Q: The target is the antitoxin SocA-like Panacea domain-containing protein from bacteria.

Its sequence is: MERPPKYALITRLMQELRDRGSWCGETHVQKATYLLQELLCVPLGFRFTLYWHGPFSFDLRDEITAMRADGLVEIEPVDPRYGPKLKPTEQAFKVQELFPKTTEKQMPKITFVADRLGELNVLGLEKTATGFYVTNKLSRDEPPEARAAELNRIKPHISLDAALTAINEVDQMILDAQAIV

The starting minibinder is: SNLYDPEKLRIMSKAFEGFLAAPRASKGEPEDADDERLQALKRRFRQVYGQGASDEAFYRIFLLLAKRVL

Co-folded model of the target and the binder:
């Protein structure tokens, strides 16, 4: 996807996350964009790898930095214990208006991701995104218990019980996403 | 060579007006209609700045023109 429409979609995702009460820091945008690309099949072209808090893209980090430099995204340093909030600017809204067909087509997918992630804290985001990663890695046909054991193995701070809950929630999310894709 | 050459910017400003005013979508996907408009603008950019002009240079000109008009 070309950079201008890609930035229209990412800044719209930030807006929809914020509207649902999300902190909308880098972790929130990373996990939301991961699902938008990998669950909802939006061709954003980011490379995600497993990192400290689950799937993460350094390409996306670089492009968030570029959007800040270009005046499409600003930061809100609210609490030094947490990373800053990310906020789309008026220029971002103008760029979205240049791609109305692209935004209209992808809006149900953006809404789906924002609805699921918008109220989650960092641990909840990690569980959801890493649970989806494990499900793709092992296959959805693997028993939930086997996928939960793998999630617990790679992220030991997520208990086996919490991992199983996350895997079952991921399975339901995948089912619900089929109505949109 | 000079990304901000006044004559090249004038040509691209005219092309950008066409991008804004281009007719609404074909029978294709809504996303495809926006991409068709964008690719037409990008082809004009390569005619003005050379076929080897980078995607970064195109994005810089795109953003400059969008900020001026909007």
């Amino acid at each position: 996807m070309e950079r201008p429409p890609k930035y229209a979609l990412i800044t719209r995702l930030m807006q929809e996350l914020r509207d649902r009460g999300s902190w909308c820091g880098e972790t929130h945008v990373q996990k939301a964009t991961y699902l938008l690309q990998e669950l909802l099949c939006v061709p954003l072209g980011f490379r995600f790898t497993l990192y400290w808090h689950g799937p993460f893209s350094f390409d996306l980090r670089d492009e968030i930095t570029a959007m800040r430099a270009d005046g499409l995204v600003e930061i809100e340093p609210v609490d030094p214990r947490y990373g800053p909030k990310l906020k789309p600017t008026e220029q971002a809204f103008k760029v979205q208006e240049l791609f109305p067909k692209t935004t209209e087509k992808q809006m149900p997918k953006i809404t789906f991701v924002a609805d699921r992630l918008g109220e989650l804290n960092v641990l909840g985001l990690e569980k959801t995104a890493t649970g989806f990663y494990v499900t793709n890695k092992l296959s959805r046909d693997e028993p939930p218990e086997a996928r939960a054991a793998e999630l617990n193995r790679i992220k030991p701070h997520i208990s086996l019980d919490a991992a199983l809950t996350a895997i079952n929630e991921v399975d339901q999310m995948i089912l619900d996403a089929q109505a949109i894709v | 060579s000079n990304l901000y050459d006044p004559e090249k910017l004038r040509i691209m400003s005219k092309a950008f007006e066409g991008f804004l005013a281009a007719p609404r979508a074909s029978k294709g996907e809504p996303e495809d209609a926006d991409d068709e408009r964008l690719q037409a603008l990008k082809r004009r950019f390569r005619q003005v700045y050379g076929q080897g002009a980078s995607d970064e240079a195109f994005y810089r000109i795109f953003l400059l023109l969008a900020k001026r008009v909007l």

A: Every structure and every effect on binding described here comes from computation, with no measurement behind it.

Q: With the starting design as the parent, what does Phe62His + Leu70Ala do?

A: The pair is predicted to be very harmful. In the parent, Phe62 on the binder's third helix rests against target Pro4, Leu98 and Phe99. Leu70, at the binder's tail, lies against target Lys94 and Leu98, and its backbone hydrogen-bonds to that lysine. Histidine keeps Pro4 and Phe99 but loses Leu98, while alanine holds no lasting contact. Stripping nonpolar cover from Leu98 is a plausible cause, though the cost cannot be divided between the mutations.

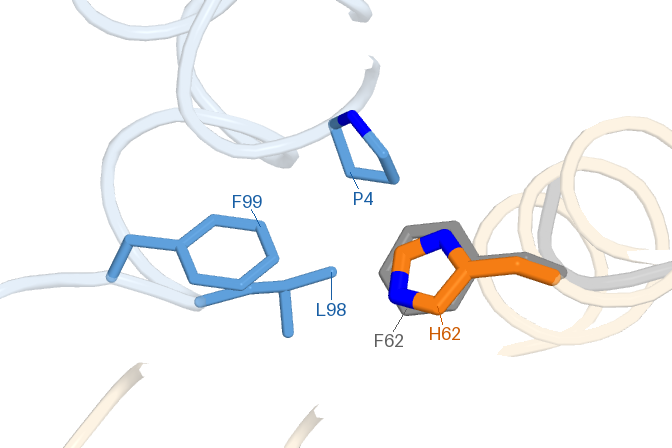
Binder mutation Phe62His, with the old side chain in gray, the new one in orange, and target Pro4, Leu98 and Phe99 in blue. The close-ups each come from a single predicted structure, whose polar contacts are dashed; the text goes by what most predictions agree on, which may be fewer bonds.

Q: How does Lys42Tyr fare against the same parent?

A: It is predicted to be very harmful too. Lys42, on the binder's second helix, forms a salt bridge with target Glu2. The tyrosine candidate cannot be placed reliably on the target, so its contacts are unknown. Trading a flexible positive side chain for a bulky neutral ring probably removes an attraction that helps position the binder.

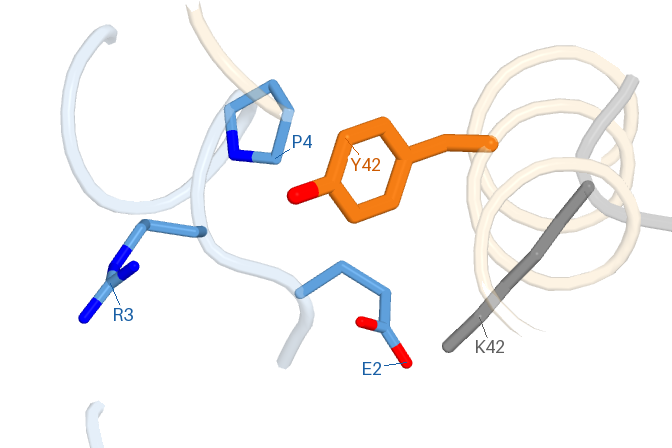
Binder mutation Lys42Tyr, shown with target Glu2, Arg3 and Pro4.

Q: What about Leu38Asn + Arg60Ser?

A: The prediction is strongly harmful, and the parent stays. Leu38 on the binder's second helix sits against target Glu2, Pro5 and Phe99. Arg60 on the third helix pairs with target Asp70, although it also lies near the positive target Arg3. The modelled placement of this candidate is too uncertain to read. Polar asparagine may suit the proline and phenylalanine poorly, and serine cannot replace a salt bridge, but either mutation or both could be responsible.

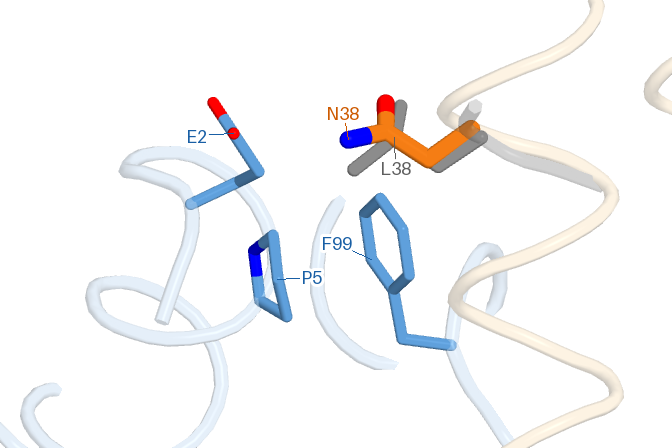
Binder mutation Leu38Asn, shown with target Glu2, Pro5 and Phe99.

Q: What happens with Leu20Ala, on the binder's first helix?

A: This mutation is predicted to be helpful, and the candidate becomes the parent. Leucine and alanine both only graze target Leu98, so direct contacts do not explain the gain. Nearby, however, binder Pro23 now meets target Pro100. The smaller side chain may let this helix settle differently against the target.

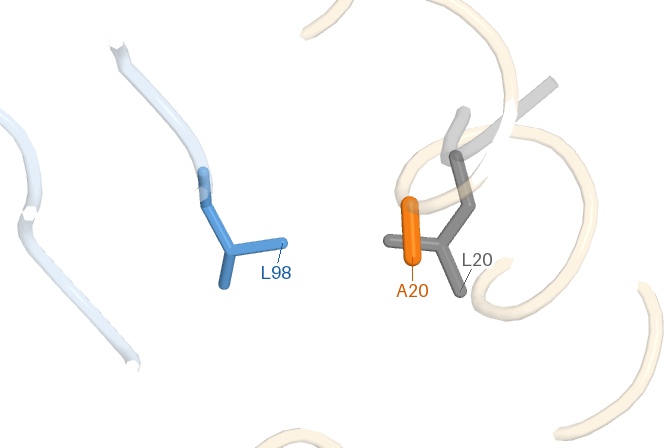
Binder mutation Leu20Ala, shown with target Leu98.

Q: With Ala20 in place, what does Leu63Phe do?

A: It is predicted to be helpful and is carried forward. On the binder's third helix, Leu63 touches target Asp70 and Leu72. Phenylalanine keeps both and also reaches target Arg3, Pro4 and Tyr7, which suggests that a broad aromatic ring fills this space better. Its neighbours adjust as well. Binder Pro23 gains contact with target Leu98, and binder Leu38 with target Pro4. Binder Tyr59 leaves target Tyr7 and moves its hydrogen bond from target Asp70 to Glu2.

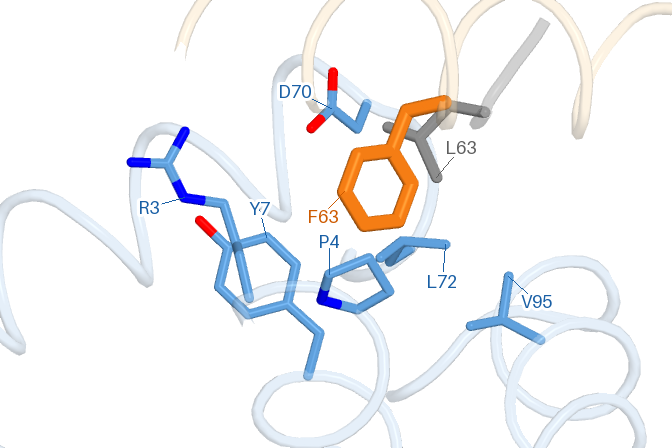
Binder mutation Leu63Phe, shown with target Arg3, Pro4, Tyr7, Asp70, Leu72 and Val95.

Q: The parent now carries Leu20Ala + Leu63Phe. How does adding Ala66Val compare?

A: It is predicted to be harmless but brings no clear gain, so it is set aside. Ala66 on the binder's third helix makes a backbone hydrogen bond to target Gln91. Valine instead leans on target Val95. A polar contact is exchanged for a nonpolar one, and the two may roughly balance.

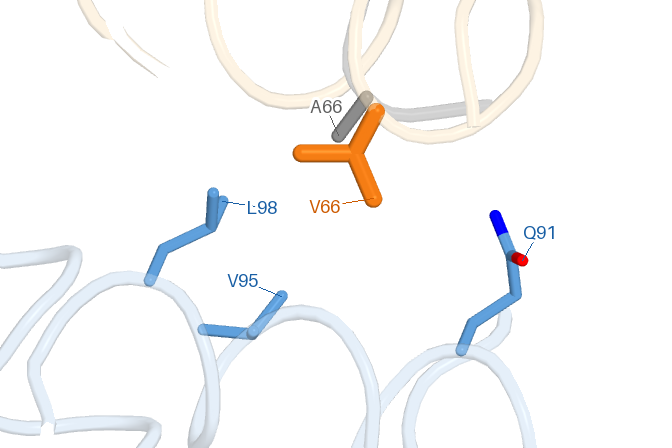
Binder mutation Ala66Val, shown with target Gln91, Val95 and Leu98.

Q: And Val69Leu, near the end of that helix?

A: Predicted binding is about the same, and the parent is kept. Neither valine nor leucine keeps up any contact with the target here, so a similar nonpolar side chain presumably has little to alter.

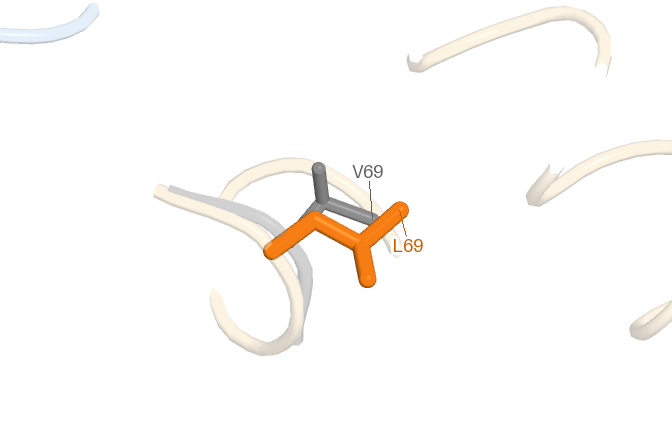
Binder mutation Val69Leu, with no target residue near enough to draw.

Q: What is the effect of Leu38Met?

A: This swap is predicted to be neutral, so leucine stays. In the parent, binder Leu38 touches target Glu2, Pro4, Pro5 and Phe99, and methionine retains all but Pro5. A flexible nonpolar side chain of similar size seems able to do much the same job. That fits a preference for hydrophobic residues here, although the earlier asparagine candidate cannot establish it because it also changed binder Arg60.

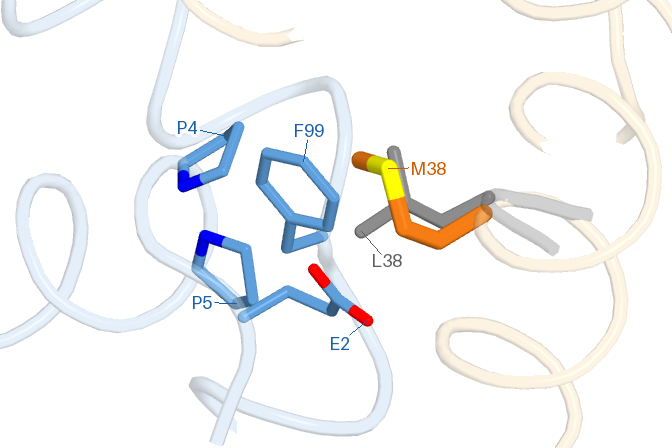
Binder mutation Leu38Met, shown with target Glu2, Pro4, Pro5 and Phe99.

Q: How does Glu31Asp, in a binder loop, turn out?

A: It comes out as harmless in the prediction, without displacing the parent. Glu31 lies against target Lys105 and forms a salt bridge with it. The shorter aspartate still touches the lysine but loses the bridge. Perhaps a nearby negative charge is enough, or the bridge contributes little.

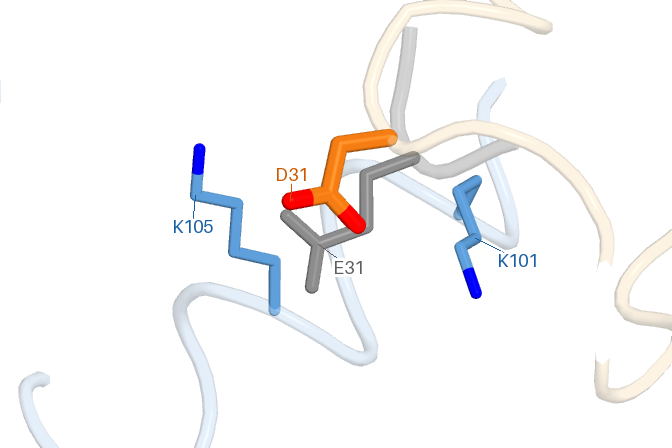
Binder mutation Glu31Asp, shown with target Lys101 and Lys105.

Q: What does Asp55His do?

A: No real change is predicted, and it is not adopted. Asp55 on the binder's third helix sits close to target Glu2, putting two negative charges together. Histidine removes that pairing but finds no stable contact of its own. The repulsion may be weak to begin with, as it often is where water screens the charges.

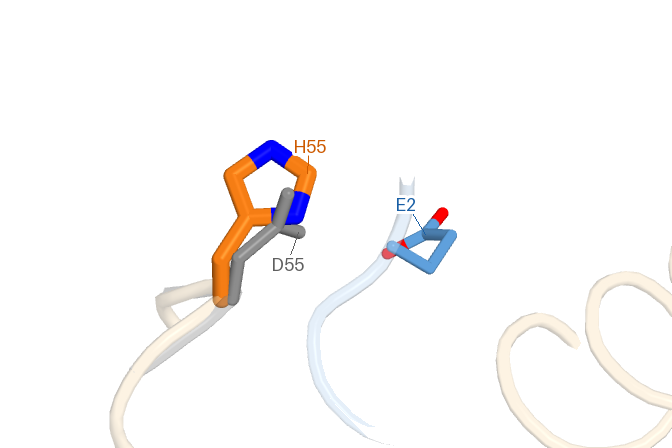
Binder mutation Asp55His, shown with target Glu2.

Q: What about Asp34Ser + Glu56Arg?

A: Together they are predicted to be harmful, so both are dropped. Asp34 on the binder's second helix nestles against target Phe99 and Lys101, hydrogen-bonding to the backbone of Lys101 and Thr102 and to the Thr102 side chain. Glu56 on the binder's third helix forms a salt bridge with target Arg3. Neither replacement holds on to the target, and binder Leu38 also loses target Pro5. A carboxylate is well suited to accepting several hydrogen bonds, which short, neutral serine probably cannot match, and arginine cannot form a salt bridge with another arginine. This candidate alone does not show which loss matters more.

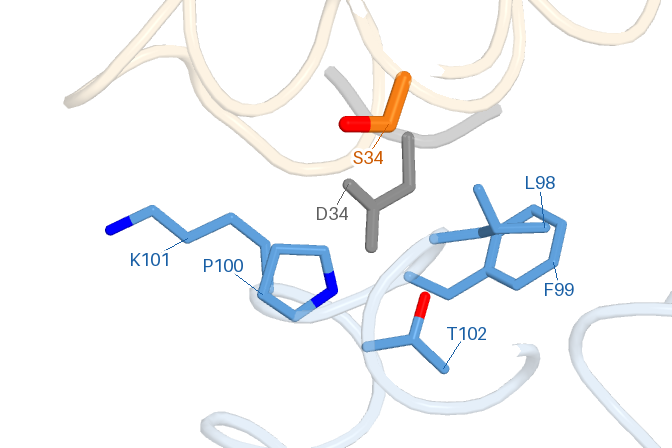
Binder mutation Asp34Ser, shown with target Leu98, Phe99, Pro100, Lys101 and Thr102.

Q: How does Gln39Arg compare with the parent?

A: It is predicted to be harmless, with no advantage to carry forward. Gln39 on the binder's second helix hydrogen-bonds to target Glu2. Arginine forms no persistent contact despite its complementary charge, and binder Leu38 slips away from target Phe99. The glutamine's hydrogen bond appears dispensable, and an opposite charge nearby does not guarantee a salt bridge.

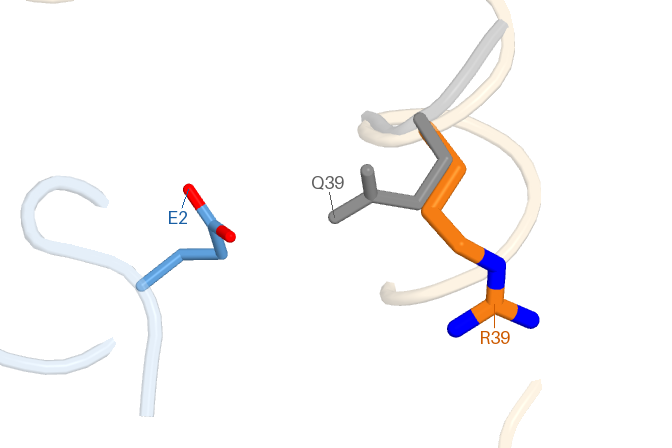
Binder mutation Gln39Arg, shown with target Glu2.

Q: And Tyr59Phe?

A: The predicted effect is neutral, so tyrosine remains. On the binder's third helix, Tyr59 lies against target Glu2, Arg3 and Pro4 and hydrogen-bonds to Glu2. Phenylalanine, which lacks the hydroxyl, loses Glu2 but stays against Arg3 and Pro4. Whatever this position contributes probably comes mostly from the ring.

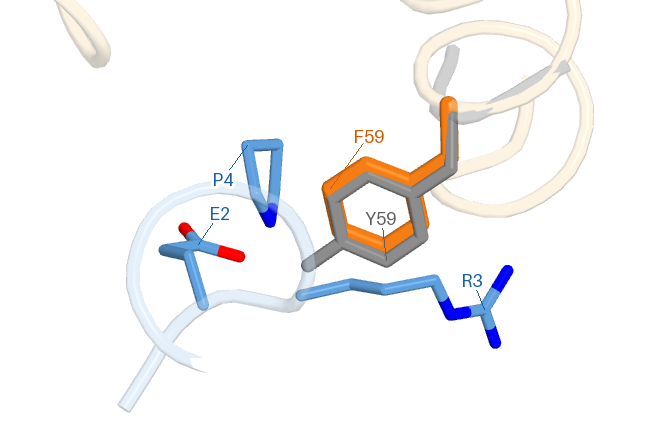
Binder mutation Tyr59Phe, shown with target Glu2, Arg3 and Pro4.

Q: What happens with Glu56Lys?

A: Reversing this charge is predicted to be harmless, and the parent is unchanged. The salt bridge from binder Glu56 to target Arg3 disappears, and lysine picks up no steady partner. That points toward Asp34Ser as the likelier source of harm in Asp34Ser + Glu56Arg. It remains an inference, since lysine is not arginine and Asp34Ser is not seen alone.

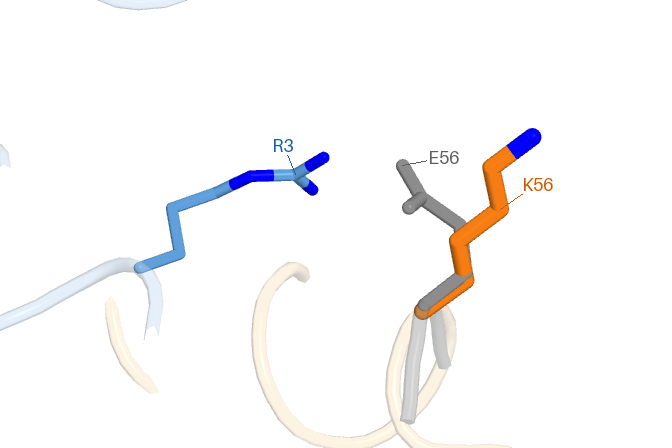
Binder mutation Glu56Lys, shown with target Arg3.

Q: How does Ala53Ser + Lys67Arg fare?

A: The pair makes little predicted difference and is not kept. Binder position 53 is in a loop and has no lasting contact with the target as either residue. Lys67 on the binder's third helix hydrogen-bonds to the backbone of target Ala69 and rests on target Asp70. Arginine only brushes target Ala69, Asp70, Gly71 and Gln91, so the lysine's particular contacts seem to matter little.

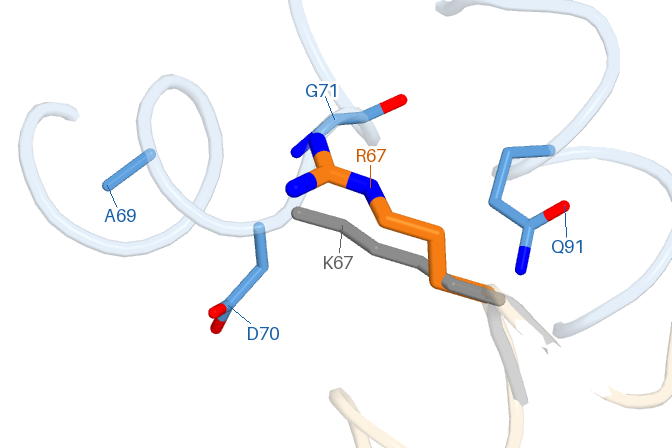
Binder mutation Lys67Arg, shown with target Ala69, Asp70, Gly71 and Gln91.

Q: What does Pro23Ala + Ala66Val do?

A: This combination is predicted to be helpful, and it becomes the parent. Pro23 on the binder's first helix touches target Leu98 and Pro100, whereas alanine keeps only Leu98. Binder Val66 again exchanges the backbone hydrogen bond to target Gln91 for contact with target Val95. Elsewhere, binder Phe16 reaches target Leu98 and binder Phe63 reaches target Val95, while binder Arg37 and Lys67 lose their hydrogen bonds to the backbones of target Leu98 and Ala69, respectively.

Ala66Val alone is neutral on the same parent, so the gain seems to need Pro23Ala, either by itself or in concert with the valine. Proline tends to distort a helix, and replacing it may let the binder's nonpolar face fit more closely.

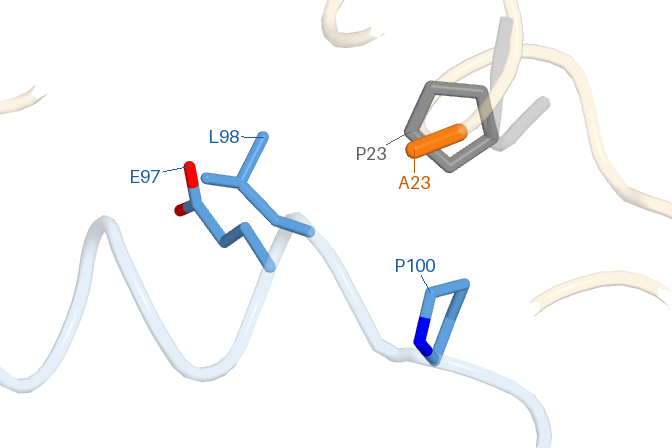
Binder mutation Pro23Ala, shown with target Glu97, Leu98 and Pro100.

Q: Which candidate is best overall?

A: The one carrying Leu20Ala + Pro23Ala + Leu63Phe + Ala66Val. Its predicted binding is far better than that of the starting design, and its interface is modelled with confidence.

Its sequence is: SNLYDPEKLRIMSKAFEGFAAAARASKGEPEDADDERLQALKRRFRQVYGQGASDEAFYRIFFLLVKRVL

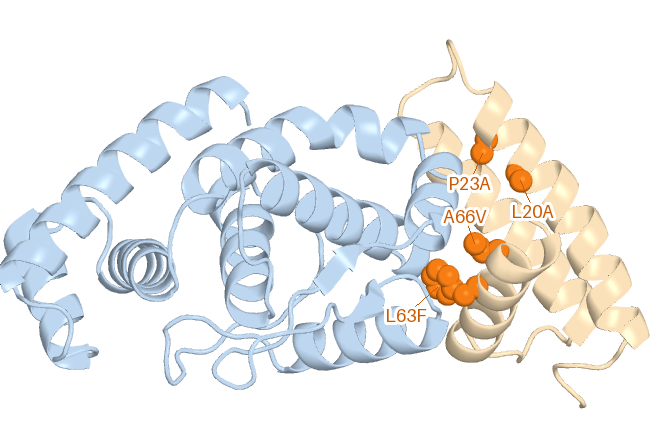
The whole final complex, with the target in pale blue, the binder in pale orange, and side chains that differ from the start as orange spheres.

Q: What does this target want from a binder?

A: The predictions favor a broad nonpolar face over target Pro4, Val95, Leu98 and Phe99. On the binder, that means aromatic rings at Phe16, Phe19, Phe62 and Phe63, supported by leucine or methionine at 38 and leucine at 70. Phenylalanine is preferred to leucine at 63, and either tyrosine or phenylalanine serves at 59. On the first helix, alanine is favored at 20, and also at 23 when paired with Val66.

Among polar contacts, the predictions favor keeping binder Lys42 opposite target Glu2, and probably binder Asp34 against target Lys101 and Thr102. The substitutions seen at binder positions 31, 39, 53, 55, 67 and 69, and lysine at 56, are tolerated without clear gain. The changes to avoid are tyrosine in place of Lys42 and, on the evidence of paired mutations only, smaller or more polar residues at 38, 62 and 70, or the loss of Asp34 or Arg60.